Q: What surface of the target does the binder cover?

A: A patch of strands, loops and a short helix on a carboxypeptidase regulatory-like domain-containing protein from Gemmataceae. The binder is a nanobody. All structures and outcomes here are computed rather than measured, so every statement about binding is a prediction.

Q: These are the sequences, numbered sequentially rather than by an antibody scheme.

Target: MSRRLGFLAVALCALACSSCGSSSGLYPVTGKVLFNGEPAVGATVTFVRKSSADPLKESTPQGVVAENGMFTLSGPGGDGAPAGEFVVLVEWKEGAGAKRGRAPALSAPDRLKKKYLDPNKPLLTATVEAKSNTLAPFELK

Starting nanobody: QVQLQESGGGLVQAGGSLRLSCAASGNLPSAFWLGWYRQAPGKEREFVAAINGGGNTKYADSVKGRFTISRDNAKNTVYLQMNSLKPEDTAVYYCASTGLEYWGQGTQVTVSS

Structure prediction before any mutation:
Amino acid sequence: MSRRLGFLAVALCALACSSCGSSSGLYPVTGKVLFNGEPAVGATVTFVRKSSADPLKESTPQGVVAENGMFTLSGPGGDGAPAGEFVVLVEWKEGAGAKRGRAPALSAPDRLKKKYLDPNKPLLTATVEAKSNTLAPFELK
Amino acid sequence: QVQLQESGGGLVQAGGSLRLSCAASGNLPSAFWLGWYRQAPGKEREFVAAINGGGNTKYADSVKGRFTISRDNAKNTVYLQMNSLKPEDTAVYYCASTGLEYWGQGTQVTVSS
């Protein structure tokens, strides 16, 4: 529905386009995930608001760890995450990041033994600022 | 693409029990929350309960102690065990996933007094 606005409103004063790009309220977030010093290739990283009574309504931006260990966040509203405090959840299913690109089974166990999946007892946290974010690496054991 | 399908609704007497199921199809990350909202006639939709793949749960205050949410990660299915039902629990129950992007069709729960 709103795609019509992107098509029609582009021409008002050339610099007005800066407001349309930043109006999403999402800010770029990149980070890195290492397990015992090595890239956790194929791991899924999920950012969950630290304080929420209704987790179904909150944005939960996600990223998948690439071969170089890096991830970027995106979600339903676009790339990035809203500013705020987050618990960082990491799941690394057995078979994720396989060389042949096969997706892991839905029942595949988490190689991290669910250590980084408890949003009520978080081991990892992050702050997303209202700017471009490059987070310190998440060093997992 | 994820699709949600609810089942298990019905008519029950006050004090009785029902078990709702919500099966998620597609590649839903296990870290995502699955759960329920409900909407009674003339009222706004309200949060009921949710669970993630790690087993962490959240409940609305109105259902704590009576409802239990659980998840079968192998089937990507969540269950809502509803005990000690009251007429006030009468509503359409909707399964939802994180971000509200995906909703089920809803299942009617009617609790007679």

How do they meet?

A: The binder's framework residues Tyr37 and Phe47 lie against the target's Asp54 and helical Leu56. CDR1 reaches the target's Gln62, Glu91 and Pro55, CDR2 meets its Leu117–Pro119 loop, and CDR3 hydrogen-bonds to its Leu56 backbone. Mutations are made in the binder, on the best design so far, called the template.

Q: Does Gly54Ile with Glu101Arg strengthen or weaken the complex?

A: It is predicted to strengthen it, and this variant becomes the template. In CDR2, Gly54 only grazes the target's Leu117, whereas isoleucine packs against it. Position 101 in CDR3 merely brushes the target's Pro76 with either charge. The new hydrophobic contact is the likelier explanation, though neither mutation is tested alone.

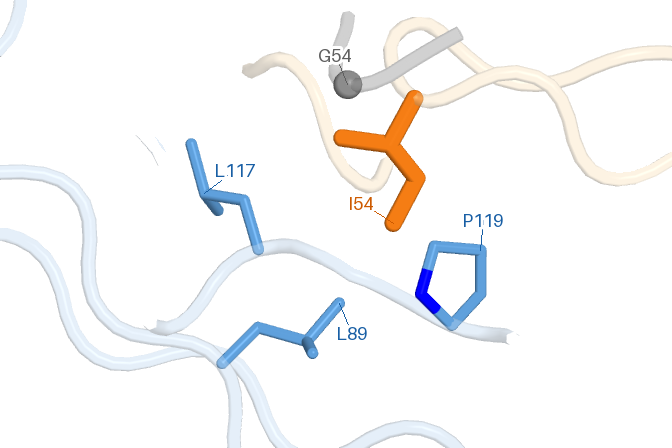
Gly54Ile near target Leu89, Leu117 and Pro119, with the old side chain gray, the new one orange and target residues blue. Throughout, dashed lines are the polar contacts of just the one model drawn; the text follows the consensus of the predictions, so the two can differ.

Q: Is it correct that Ser30Ala with Thr98Pro outperforms the template?

A: No, it is predicted to underperform. Ser30 in CDR1 hydrogen-bonds to the target's Glu91, and Thr98 in CDR3 lightly touches its Pro55, Leu56, Glu58 and Thr60. The variant has no reliable pose, so its contacts are unknown. Alanine removes a hydroxyl, and proline may distort the base of CDR3.

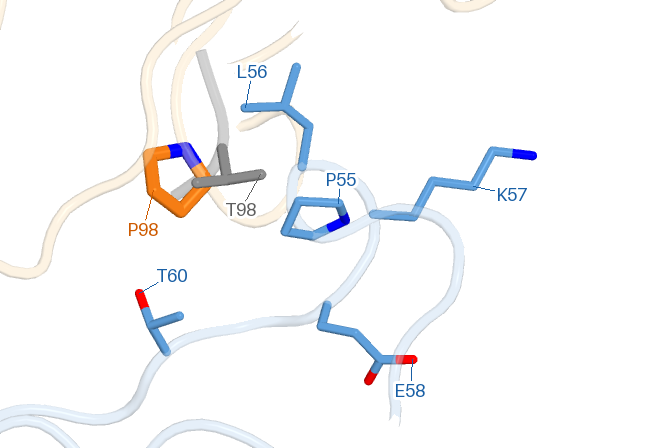
Thr98Pro beside target Pro55, Leu56, Glu58 and Thr60.

Q: Is the Gly35Leu, Lys58Arg version a better binder?

A: No, it is modelled as far poorer, with no dependable placement. Gly35 in CDR1 skims the target's Leu56, and Lys58 in CDR2 rests on its Ala53 and Pro55. Arginine keeps the charge, so I suspect the leucine, which may take up room the target's Leu56 needs.

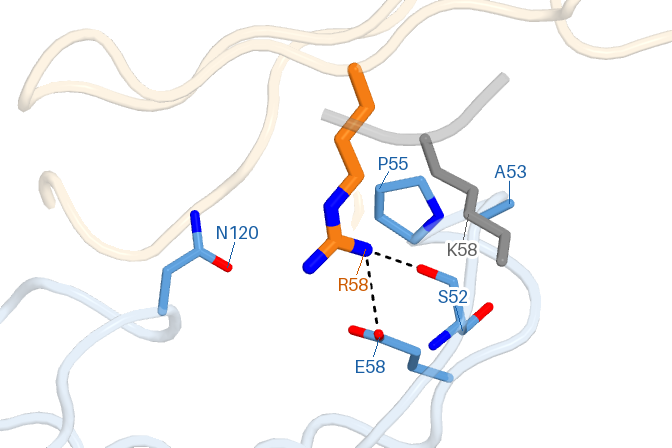
Lys58Arg beside target Ser52, Ala53 and Pro55.

Q: Should I expect Ala31Gly with Ile54Gly to boost binding?

A: No, expect a steep decline. Ala31 in CDR1 sits against Thr46 and Leu89 on the target's strands, and Ile54 against its Leu117. The resulting pose is uncertain, but two glycines remove nonpolar surface from both sites and probably loosen both loops.

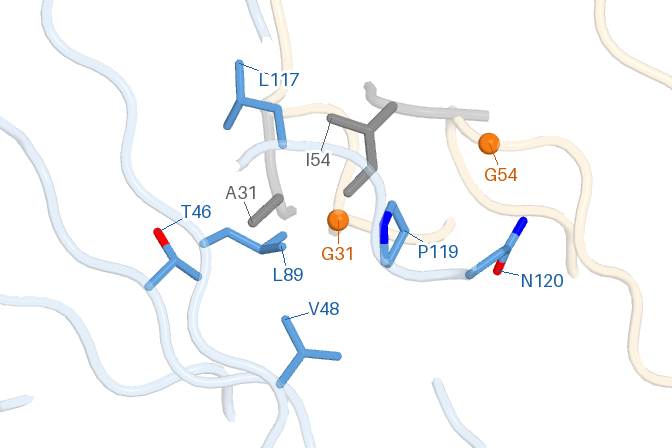
Ala31Gly and Ile54Gly near target Thr46, Leu89 and Leu117.

Q: Do Asn27Ser and Asn56Glu tighten or loosen the complex?

A: They are predicted to loosen it greatly, leaving no trustworthy pose. Asn27 in CDR1 leans on the target's Leu106, and Asn56 in CDR2 on its Pro119. Serine may be too short to keep the first contact, while glutamate could be repelled by the target's nearby Asp118.

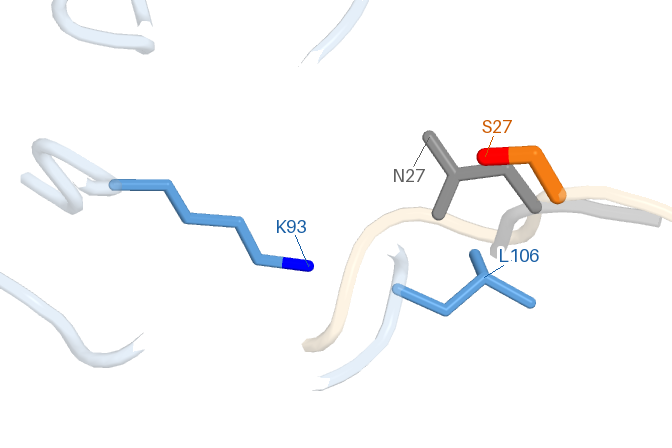
Asn27Ser, overlaid on the template's pose, near target Lys93 and Leu106.

Q: Would I be right that Phe32Tyr with Gly35Asp beats the template?

A: No, its computed binding falls far short, and its position is unresolved. Phe32 in CDR1 lies on the target's Thr60 and Gln62, where an added hydroxyl might not fit. Aspartate at binder position 35 would put a charge beside the target's hydrophobic Leu56, which is plausibly the greater cost.

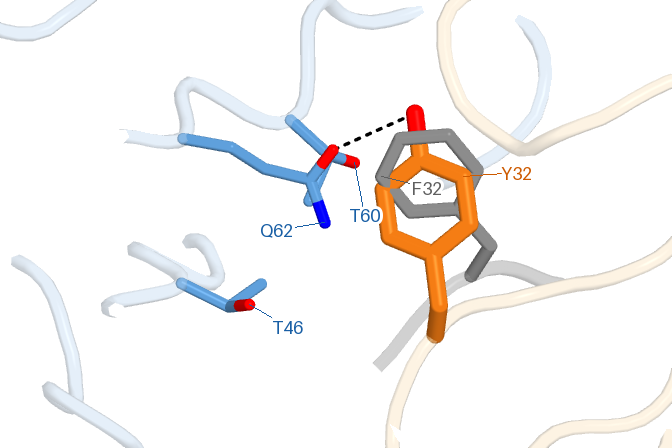
Phe32Tyr beside target Thr46, Thr60 and Gln62.

Q: Does Leu34Arg with Ala50Ser make a better binder?

A: No, the prediction is a much poorer one, without a settled pose. Leu34 in CDR1 hardly meets the target's Leu56; this position usually faces the nanobody's core, so arginine could upset the fold. Ala50 in CDR2 sits directly against that target leucine, and serine makes the spot more polar.

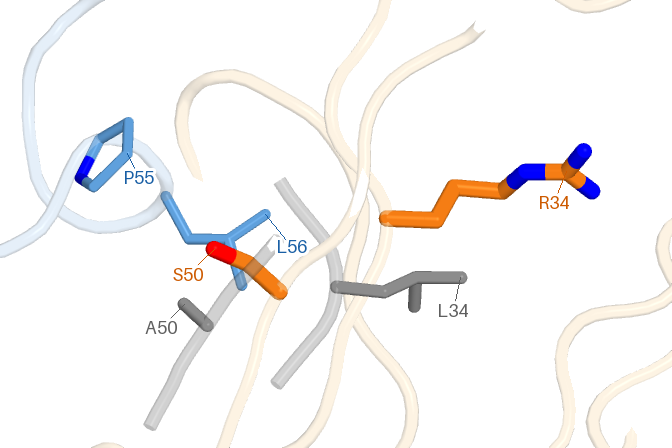
Ala50Ser and Leu34Arg near target Pro55 and Leu56.

Q: Is a boost likely from Trp33Ile with Ile54Leu?

A: No, a large drop is expected, and the variant cannot be placed reliably. Trp33 in CDR1 packs against the target's Pro55. Aromatic rings suit proline, and isoleucine lacks that broad face. Leucine at binder position 54 remains hydrophobic but offers the target's Leu117 a different shape.

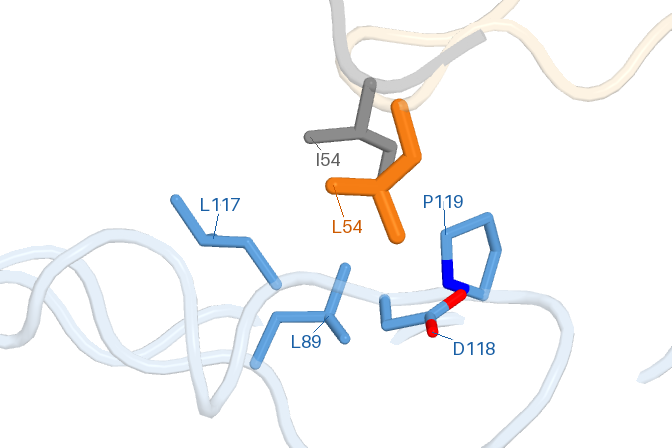
Ile54Leu, overlaid on the template's pose, near target Leu89, Leu117 and Pro119.

Q: Is the complex stronger or weaker with Asn27Met and Ile54Asn?

A: Much weaker in the prediction, with no clear pose. Methionine looks a reasonable partner for the target's Leu106, which Asn27 contacts. Asparagine, however, replaces the hydrophobic Ile54 against the target's Leu117 with a polar amide, so it seems the likelier problem.

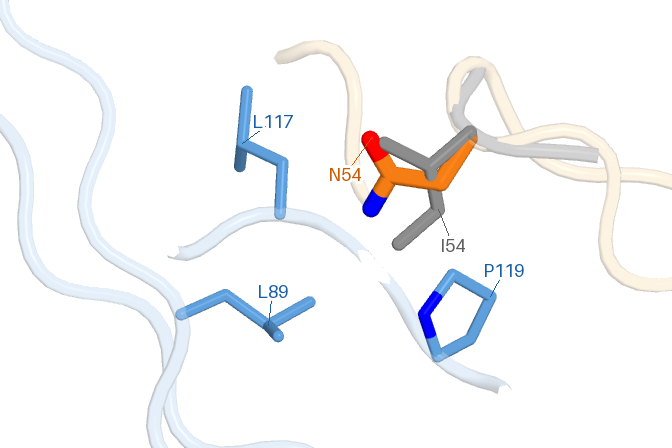
Ile54Asn, overlaid on the template's pose, near target Leu89, Leu117 and Pro119.

Q: Is it fair to say Trp33Met with Thr98Tyr outperforms the template?

A: No, it is predicted to underperform badly, and its docking is uncertain. Methionine trades the rigid ring on the target's Pro55 for a flexible chain. Tyrosine may be too bulky where Thr98 just brushes the target's helix and Thr60.

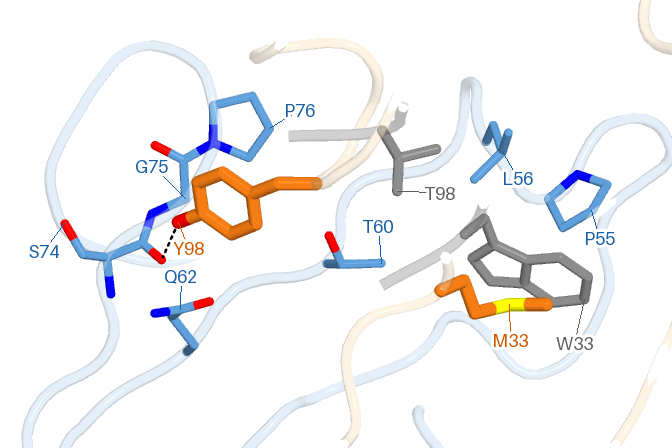
Thr98Tyr and Trp33Met near target Pro55, Leu56, Thr60 and Gln62.

Q: Is the Ser30Lys, Trp33Met version the better binder?

A: No, it is computed to be far poorer, again lacking a credible pose. Lysine might in principle pair with the target's Glu91, Ser30's hydrogen-bond partner, but the target's Lys93 is also near. Both variants carrying Trp33Met fare badly, which points to the lost ring without proving it.

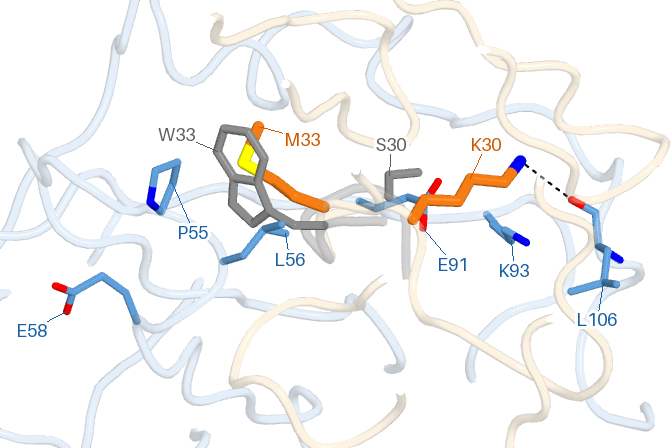
Ser30Lys and Trp33Met near target Pro55, Glu91 and Lys93.

Q: Should I expect a gain from Ala31Gln with Gly35His?

A: No, expect a sharp decline, with no firm placement. Both mutations enlarge tiny residues: Ala31 against the target's Thr46 and Leu89, and Gly35 beside its Leu56. Larger polar groups may crowd these sites. Leucine, aspartate and histidine at binder position 35 all accompany large predicted losses, suggesting little spare room.

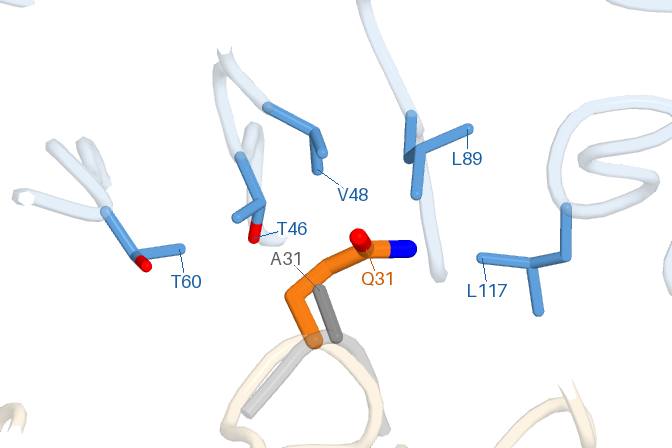
Ala31Gln, overlaid on the template's pose, near target Thr46, Val48 and Leu89.

Q: Does Ser30Ala with Lys58Tyr strengthen or weaken the complex?

A: Neither, by prediction, so the template stays. Ala30 still hydrogen-bonds to the target's Glu91, through its backbone. Tyr58 keeps lysine's contact with the target's Pro55 but not with Ala53, and the binder's Phe32 loses the target's Thr60. The serine hydroxyl and lysine charge thus seem dispensable, shifting suspicion in the earlier pairs toward Thr98Pro and Gly35Leu.

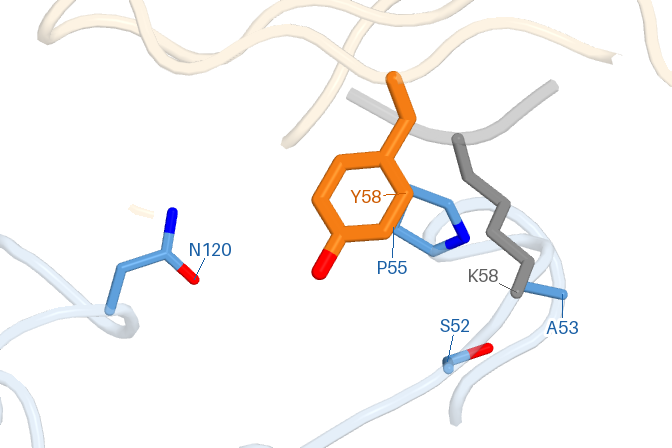
Lys58Tyr beside target Ser52, Ala53 and Pro55.

Q: Is it correct that Gly35Leu with Ala50Met improves on the template?

A: No, it is modelled as far worse, with no convincing pose. The binder's Gly35 and Ala50 both border the target's Leu56. The replacements are hydrophobic, but they probably fill the hollow that receives this leucine.

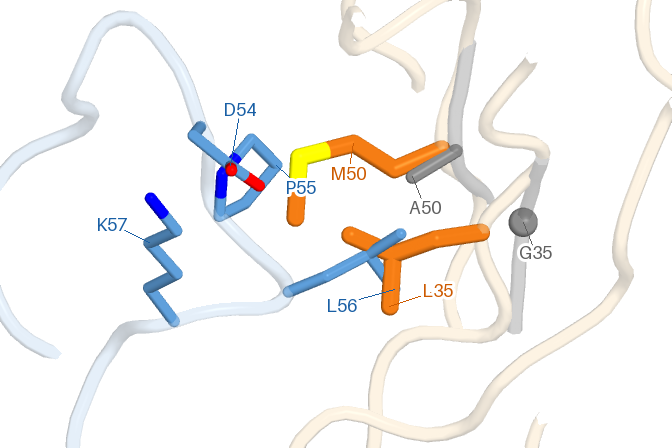
Ala50Met and Gly35Leu, overlaid on the template's pose, near target Asp54, Pro55 and Leu56.

Q: Does Trp33Phe with Thr98Val give a better binder?

A: No, a poorer one is predicted, and its pose is doubtful. Phenylalanine offers the target's Pro55 a smaller ring, while valine keeps threonine's shape near the target's Thr60 but drops the hydroxyl. The loss is milder than with isoleucine or methionine at binder position 33, consistent with an aromatic preference, though the accompanying mutations differ.

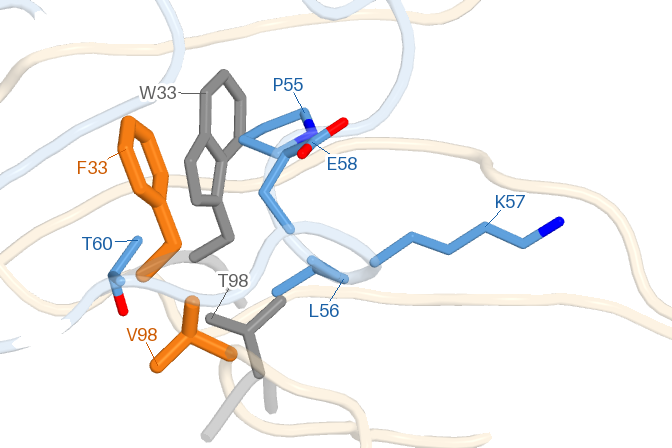
Thr98Val and Trp33Phe near target Pro55, Leu56 and Thr60.

Q: Should Ala31Ile with Phe32Leu boost binding?

A: No, a decline is expected, with the placement unclear. Isoleucine may overfill Ala31's site against the target's Thr46 and Leu89. Leucine gives up the flat ring that Phe32 lays on the target's Thr60 and Gln62. Either could be responsible.

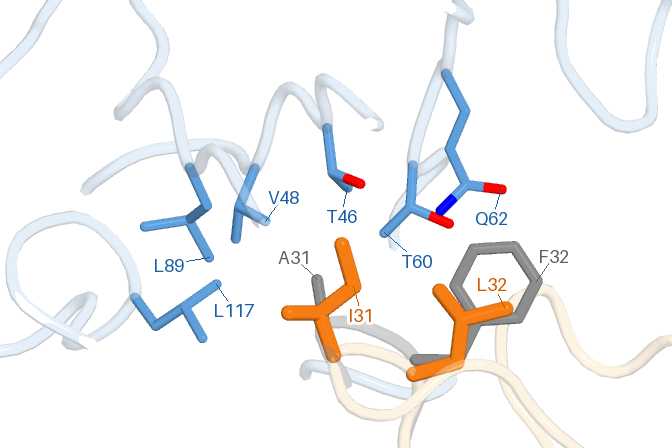
Ala31Ile and Phe32Leu near target Thr46, Thr60, Gln62 and Leu89.

Q: Do Thr98Ser and Gly99Pro strengthen the complex or weaken it?

A: They are predicted to weaken it severely, and no reliable pose emerges. In the template, Thr98 only skirts the target's helix and Gly99 its Pro76, so these faint contacts hardly explain the loss. Proline may forbid a CDR3 backbone shape that glycine allows.

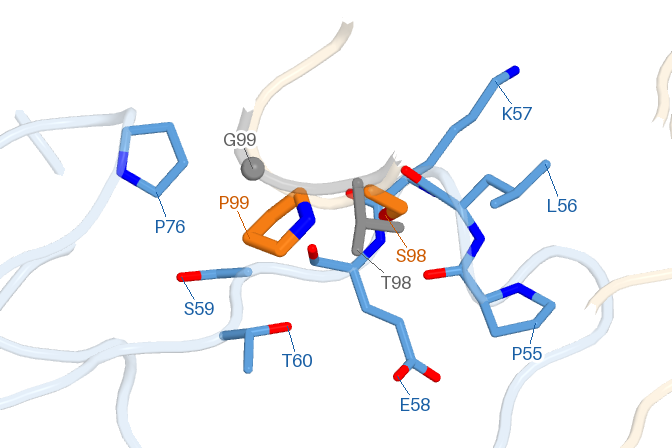
Thr98Ser and Gly99Pro, overlaid on the template's pose, near target Leu56, Thr60 and Pro76.

Q: Is it correct that Asn52Thr with Asn56Ser outperforms the template?

A: Yes, by a wide predicted margin, and it becomes the template. In CDR2, Asn52 has no steady contact, whereas Thr52 packs against the target's Pro119. Ser56 keeps asparagine's contact with that proline and adds a hydrogen bond to the target's Asp118.

Their neighbors gain too: the binder's Trp33 reaches the target's Pro119, Ile54 meets its Lys114, and the Thr57 backbone hydrogen-bonds to its Asn120. The compact hydroxyl-bearing side chains may let CDR2 settle closer to this loop, though the credit belongs to the pair.

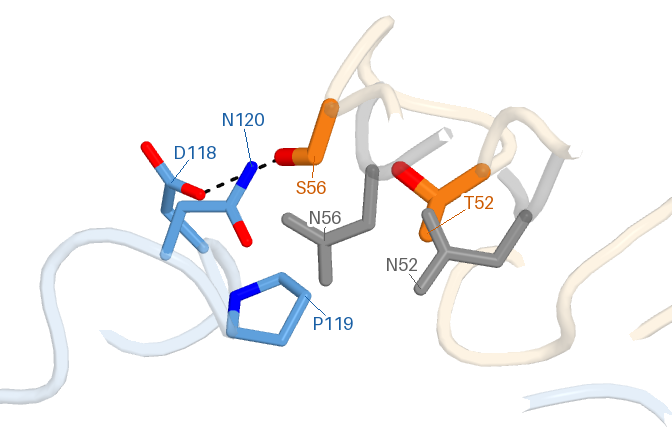
Asn56Ser and Asn52Thr beside target Asp118, Pro119 and Asn120.

Q: Which design is best overall?

A: The one carrying Asn52Thr, Gly54Ile, Asn56Ser and Glu101Arg. It is predicted to bind far better than the starting nanobody, with a confidently modelled interface.

Its sequence: QVQLQESGGGLVQAGGSLRLSCAASGNLPSAFWLGWYRQAPGKEREFVAAITGIGSTKYADSVKGRFTISRDNAKNTVYLQMNSLKPEDTAVYYCASTGLRYWGQGTQVTVSS

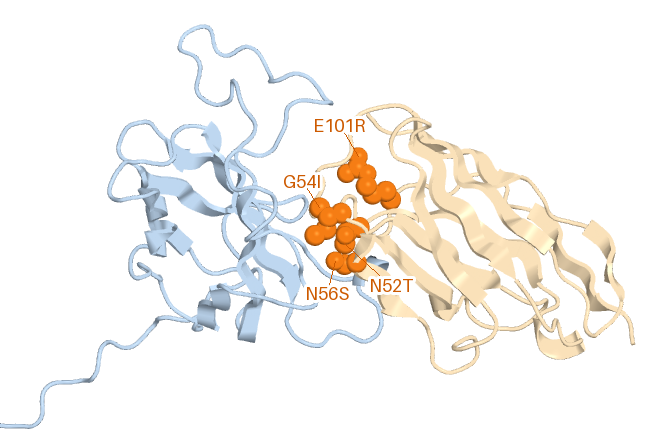
The whole final complex, with the target pale blue, the binder pale orange and side chains that differ from the start as orange spheres.

Q: What does this target want from a binder?

A: At the target's Lys114–Asn120 loop, the predictions favor a CDR2 with hydrophobic Ile54 against Leu117, compact Thr52 against Pro119, and Ser56 donating a hydrogen bond to Asp118.

At the target's helix, they favor aromatic walls around a hollow. The binder's Trp33 covers Pro55 and also reaches Pro119, Tyr37 hydrogen-bonds to Asp54, and Tyr37 and Phe47 pack against Leu56. The binder's Gly35 and Ala50 appear to leave room for that leucine.

On the target's strands, they favor the binder's small Ala31 against Thr46 and Leu89, and its aromatic Phe32 against Gln62. Binder positions 30 and 58 look more tolerant, accepting alanine and tyrosine together.

In the binder, the predictions argue against bulk or charge at 35, replacing Ala50, Trp33 or Ile54, an acid at 56, and proline at 98 or 99. Since every mutation comes with a partner, these preferences for single positions remain inferences.